Biochemist: The target is a bacterial molybdopterin synthase sulfur carrier subunit: MRVNVHFYGFVRDVVDTSRIAIETSQDISVRELLDLASKRFGEALRERLLSGSGELQANVRVFVGEDETASLETPISDGQNGSTEVKVFVLSATAGG

The starting binder is a nanobody: QVQLQESGGGSVQPGGSLTLSCAASGYGVSPLYTGWFRQAPGKENEGVAAINGEGDTITYADSVKGRFTISRDNAKDTVYLRMNSLKPEDTAIYYCASIRENYVTGRTRLYWGQGTQVTVSS

In silico complex, binder last:
Amino acid sequence: MRVNVHFYGFVRDVVDTSRIAIETSQDISVRELLDLASKRFGEALRERLLSGSGELQANVRVFVGEDETASLETPISDGQNGSTEVKVFVLSATAGG
Amino acid sequence: QVQLQESGGGSVQPGGSLTLSCAASGYGVSPLYTGWFRQAPGKENEGVAAINGEGDTITYADSVKGRFTISRDNAKDTVYLRMNSLKPEDTAIYYCASIRENYVTGRTRLYWGQGTQVTVSS
């Protein structure tokens, strides 16, 4: 399946493009998707999106299609054409607190 | 069903001002965040400004700080972006997006407007 990942908000300093496509032969979780994106853009992206304990930063929201993911462990399902849209929003320049 | 409608775009000269509006229609949801985003031809989208549902947390991109002001009118369910001292670099399609929670089901969804063009040129 193909997952199209879109980055919105206060993230342009850690990603060089707002959209990437990730091809996978198996279902992957949101966590695995974010790990793959971090390999593409570097540790600065990982630190922007995830805390040291591996949880989403408070200012980061992730949507699979139009619905916010309930957890990072949620598997990403195929879309209608074998692709799925994932949107990663960074809502502020820094995580709150 | 919630719908977002942007308005207020147009053409101005450098140094000019515009105010964009993002009016939400629909019921059964409450806003958690509303943000303005922009995309210029040949460029990637970027965040411009955001405001939470309570109106007490506001964020701006460094490139617009001091020039743009985001605000909300809860009675009208409308978010405004006042843009002053506009530069050619501000030319873009401006989109509003809102993250909203259904207060019966607790589900959170993302809503987008259609976009409004802002052009700054002499």

How does it sit on the target?

Structural biologist: All structures and binding changes here are computed, not measured in a lab. Numbering is sequential along each chain, with no antibody scheme.

The nanobody uses both framework and CDR loops. Its framework F37 and W112 rest against target Y8 and F89, while its E44 and G47 hydrogen-bond to target S18 and G9, respectively. From the loops, Y33, T59, I99 and L110 cover a largely hydrophobic surface including target F10, F63, F89 and L91. CDR3 also runs along the target's acidic E66, D67 and E68.

Biochemist: The first step makes binder mutations L32Y and Y33G in CDR1 and A50E in CDR2. L32 grazes target R61, Y33 leans on target L91, and A50 just reaches target F10 and L91. Does this weaken or strengthen the association?

Structural biologist: It is predicted to weaken it, and no reliable pose emerges. Removing an aromatic ring and putting a charge near hydrophobic side chains could both hurt.

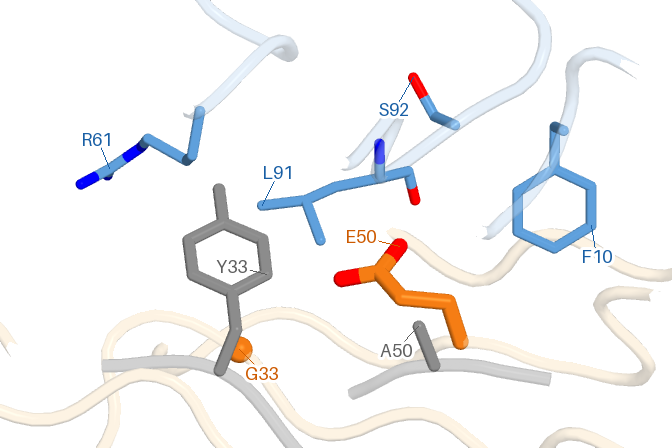
A50E and Y33G near target F10, R61 and L91, with old side chains gray, new ones orange and target residues blue. The close-ups each come from a single predicted structure, whose polar contacts are dashed; only those that persist from model to model count as bonds in the text.

Biochemist: Next come Y33I, R109V and L110H. Y33 touches target L91, and R109 forms a salt bridge with target D67. L110 lies against target F63, K87 and F89, with a backbone hydrogen bond to target E66. Does the binder attach better?

Structural biologist: No, it is expected to attach less well. Its placement is uncertain, but valine cannot form the salt bridge, and histidine may be too polar beside two phenylalanines.

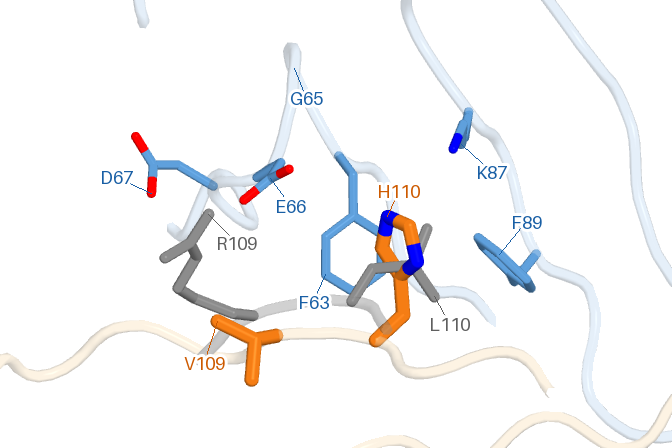
L110H and R109V beside target F63, D67 and F89.

Biochemist: Take T59M, R109N and L110K. T59 in CDR2 meets target F10 and S92, R109 pairs with target D67, and L110 covers target F63 and F89. Is this a stronger binder or a weaker one?

Structural biologist: A far weaker one in the prediction, with no dependable pose. I suspect the cost of burying lysine's charge near target K87, along with the missing arginine.

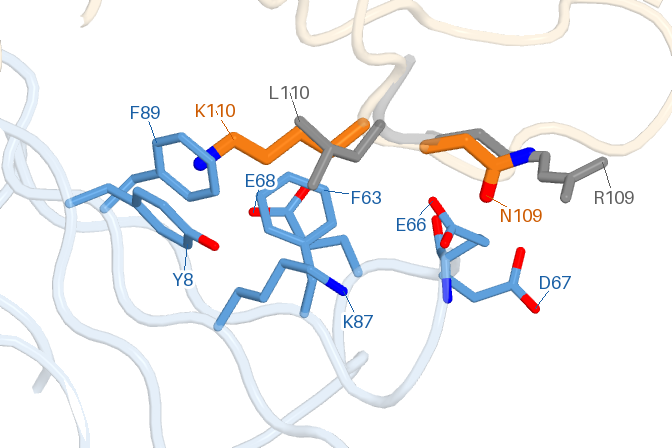
L110K and R109N, laid onto the earlier design's pose, near target F63, D67, K87 and F89.

Biochemist: What about Y33F, V104R and T108V? Y33 contacts target L91, and V104 in CDR3 has no steady partner. T108 rests on target E68, their backbones hydrogen-bonded. Is the hold reduced?

Structural biologist: No, the modelled hold is essentially unaffected, so the starting design stays. F33 and V108 keep the same contacts, and R104 finds no steady one. The two lost hydroxyls appear dispensable here.

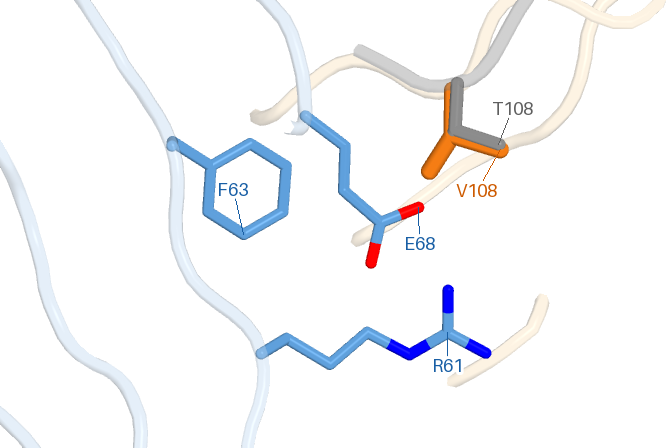
T108V with target R61, F63 and E68.

Biochemist: Now T108I, R109H and L110Y, where the old residues meet target E68, D67 and the F63/F89 patch, respectively. Is this a stronger binder?

Structural biologist: No, it is predicted to bind about as well, and it isn't kept. I108 adds target F63 and Y110 hydrogen-bonds to target K87, while H109 touches target E66 but lacks the salt bridge. Target F89 gains binder I99 and loses binder F37. Gains and losses may cancel.

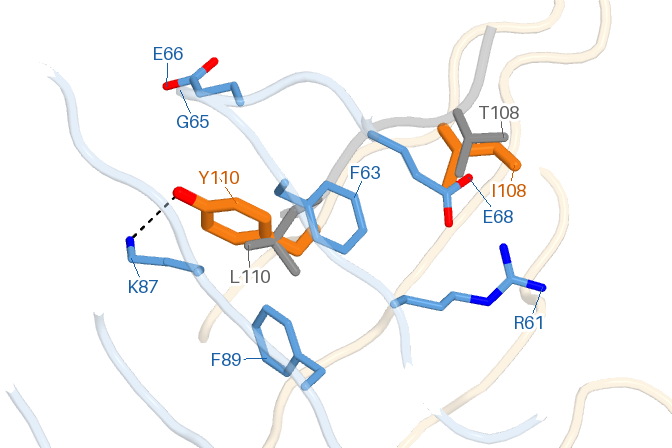
L110Y and T108I among target F63, E68, K87 and F89.

Biochemist: L32F, R109G and L110K change the residues that skim target R61, pair with target D67 and cover that aromatic patch. True or false: the binder no longer binds as well?

Structural biologist: True, computed binding is far poorer, and the pose is unreliable. Both variants combining K110 with loss of R109 fare badly, though neither separates the two effects.

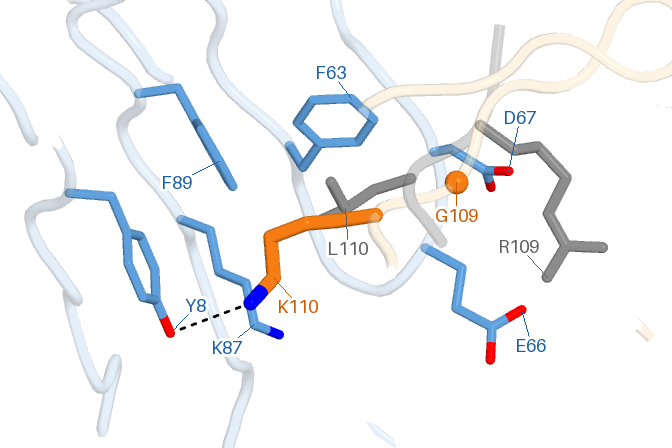
L110K and R109G near target F63, D67, K87 and F89.

Biochemist: Consider Y33W, T108V and L110P. Y33 sits on target L91, T108 on target E68, and L110 on target F63, K87 and F89. Do they weaken or strengthen the association?

Structural biologist: They strengthen the predicted association greatly, making this the best design so far. W33 spans target F89 and L91 and hydrogen-bonds to the latter's backbone. V108 adds target F63, and P110 keeps target F63 and F89, although both positions lose their backbone hydrogen bonds. Binder A50 and I99 now settle against target F10 and F89, respectively.

Tryptophan offers a broader ring and an NH donor, and proline may stiffen CDR3, but no mutation can be credited alone.

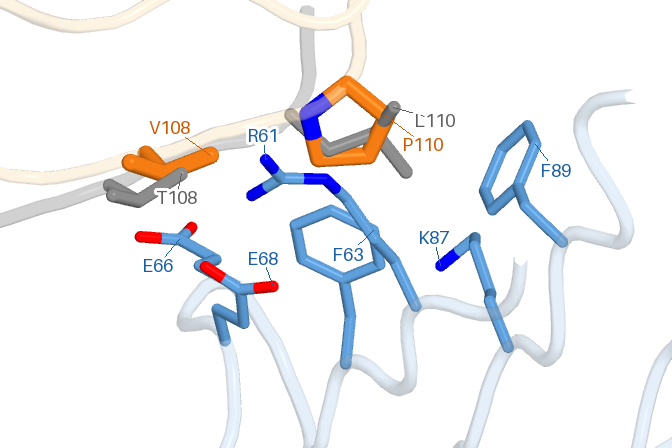
T108V and L110P against target F63, E66, E68 and F89.

Biochemist: On that new background come T57E, I58L and R107K. T57 and I58 in CDR2 lack steady contacts, while R107 forms a salt bridge with target D67. Does the binder attach better?

Structural biologist: No, about as before in the prediction, so none is retained. E57 brushes target S92, L58 has no partner, and K107 only skims target D67. That salt bridge may matter little.

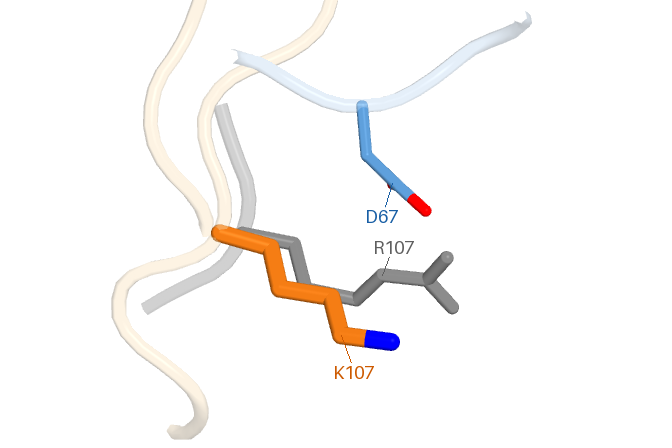
R107K beside target D67.

Biochemist: Then R107H, V108L and P110L. R107 pairs with target D67, V108 touches target F63 and E68, and P110 covers target F63 and F89. Stronger than the best design so far, or weaker?

Structural biologist: Weaker, as modelled. The backbone hydrogen bonds to target E66 and E68 return, but H107 loses target D67 and L108 misses target F63. Binder I99 leaves target F89, and binder R109 loses a salt bridge it had acquired with target E66. Those backbone bonds apparently cannot make up for the lost side-chain contacts.

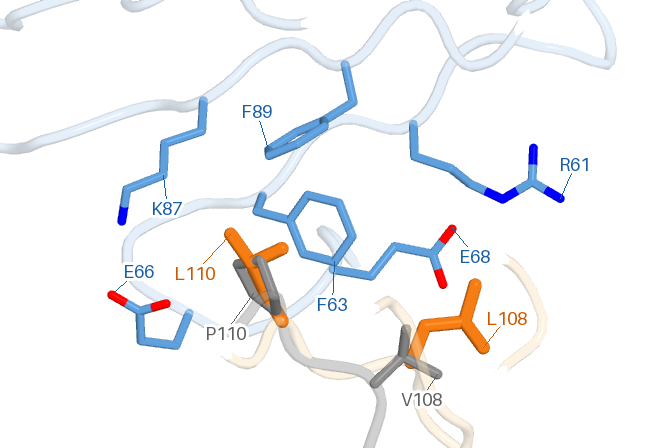
V108L and P110L with target F63, E66, E68 and F89.

Biochemist: How about I99L, R109K and P110L? I99 contacts target R61, F63 and F89, R109 bridges target E66 and D67, and P110 rests on the aromatic patch. Is the hold reduced?

Structural biologist: Yes, the predicted hold is greatly reduced. L110 still covers the patch, but L99 trades target F89 for L91, and K109 forms neither salt bridge. Binder W33 also loses target F89, and binder V108 loses target F63. Shape seems to matter even when charge and hydrophobicity are conserved.

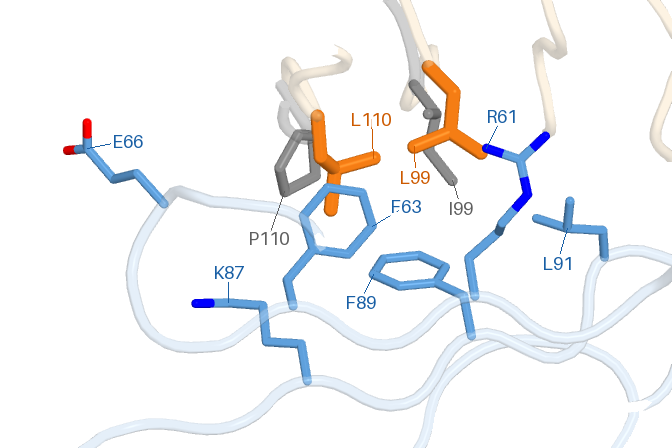
I99L and P110L near target R61, F63, F89 and L91.

Biochemist: Next are G53V, D56G and R107K. Neither CDR2 residue, G53 or D56, steadily touches the target, and R107 pairs with target D67. Is this a stronger binder?

Structural biologist: Yes, it is predicted to be stronger, and all three carry forward. K107 keeps the salt bridge here, while V53 and G56 make no lasting contact. The contacts don't explain the gain.

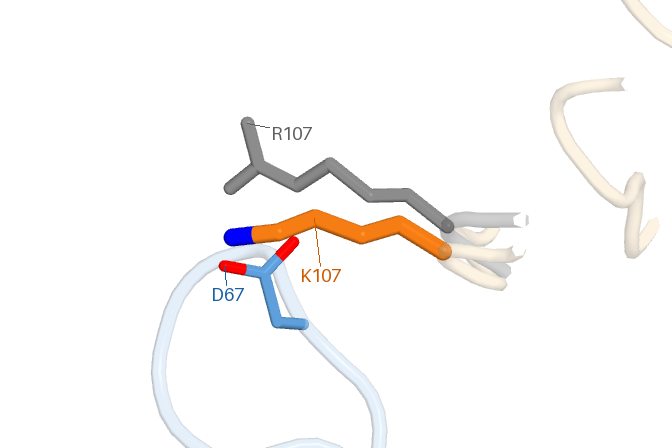
R107K next to target D67.

Biochemist: Now L32M, I99P and P110A. L32 grazes target R61, I99 lies against target R61, F63 and F89, and P110 shares those two rings. True or false: it no longer binds as well as the best design so far?

Structural biologist: True, it is expected to bind far less well. M32 brushes target E68 and A110 keeps both rings, but P99 retains only target F63. Binder W33 loses its hydrogen bond, and binder A50 leaves target F10. Proline at 99 may distort the base of CDR3 and shift neighboring contacts.

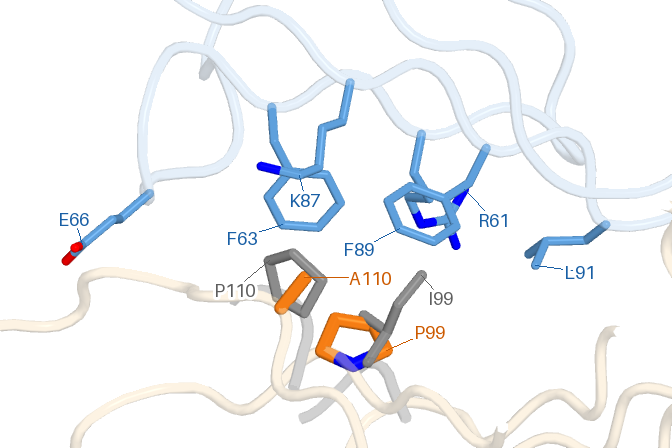
P110A and I99P beside target R61, F63, F89 and L91.

Biochemist: S30R in CDR1 comes with G55N and I58L in CDR2. None of the old residues has a steady target contact. Does this weaken or strengthen the association?

Structural biologist: It strengthens the computed association, and this becomes the best design so far. The new residues have no steady partners either, so the reason is unclear. An effect on loop conformation is only a guess.

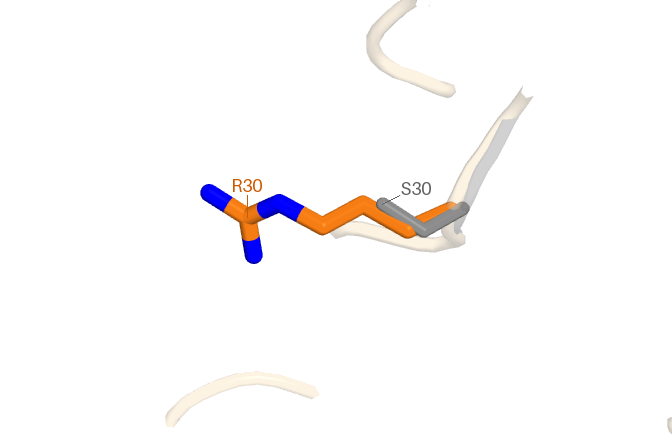
S30R, with no target residue close enough to be drawn.

Biochemist: Take L32S, R109D and P110S. L32 just reaches target R61, R109 pairs with target E66 and D67, and P110 sits on target F63 and F89. Does the binder attach better?

Structural biologist: No, it is predicted to attach far less well. S110 still meets both rings, but S32 has no partner, D109 forms neither salt bridge, and binder V108 loses a backbone hydrogen bond it had regained with target E68. The acidic loop probably repels aspartate.

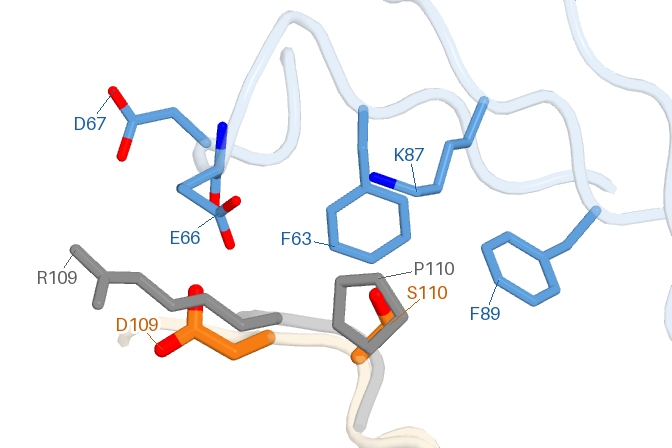
P110S and R109D near target F63, E66, D67 and F89.

Biochemist: What of W33F, N102D and K107R? W33 covers target F89 and L91 and hydrogen-bonds to the latter, N102 in CDR3 has no steady contact, and K107 pairs with target D67. A stronger binder or a weaker one?

Structural biologist: A much weaker one, as modelled. R107 keeps the salt bridge and D102 has no partner, but F33 loses target F89 and the hydrogen bond, and binder R109 packs less against target E66. The smaller ring is the likeliest cause, though D102 also adds negative charge.

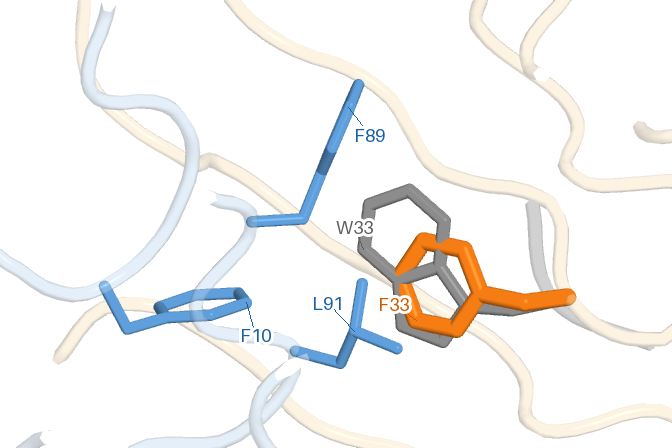
W33F with target F10, F89 and L91.

Biochemist: Consider W33A, V108T and P110L. W33 spans target F89 and L91, V108 meets target F63 and E68, and P110 covers the aromatic patch. Is the hold reduced?

Structural biologist: Yes, the predicted hold drops sharply. A33 keeps only its packing against target L91, and T108 loses target F63. L110 regains target K87 and the backbone bond to target E66, apparently too little to compensate.

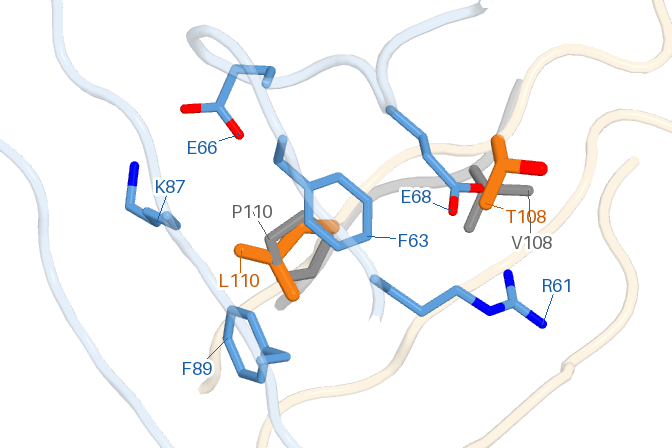
V108T and P110L among target F63, E66, E68, K87 and F89.

Biochemist: Which design is best overall?

Structural biologist: The one carrying S30R, Y33W, G53V, G55N, D56G, I58L, R107K, T108V and L110P. It has a confidently modelled interface and is predicted to bind far better than the start: QVQLQESGGGSVQPGGSLTLSCAASGYGVRPLWTGWFRQAPGKENEGVAAINVENGTLTYADSVKGRFTISRDNAKDTVYLRMNSLKPEDTAIYYCASIRENYVTGKVRPYWGQGTQVTVSS

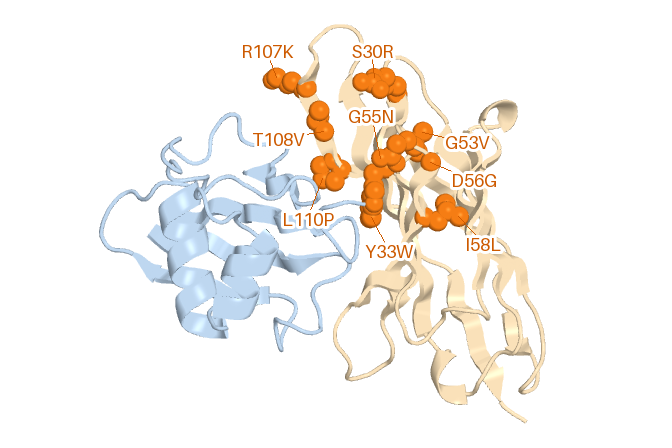
The whole final complex, with the target pale blue, the binder pale orange and side chains that differ from the start as orange spheres.

Biochemist: So what does this target want from a binder?

Structural biologist: The predictions favor close hydrophobic packing over target F63, F89 and L91. On the binder, that means tryptophan at 33, with its broad ring and hydrogen-bond donor, branched isoleucine at 99 and valine at 108, and compact proline at 110. They also favor arginine at 109, facing target E66 and D67, while 107 accepts lysine or arginine. These preferences are inferred from grouped mutations.

Binder F37, E44, G47 and W112 supply framework contacts, though they are never varied, and binder A50 and T59 cover target F10. Mutations in CDR1 and CDR2 outside the interface can also help, for reasons the contacts don't reveal.

The predictions disfavor designs that shrink binder W33, put proline at 99, bring charge to the hydrophobic surface through 50 or 110, or give up R109's salt bridges, particularly by facing the target's acidic loop with another acid.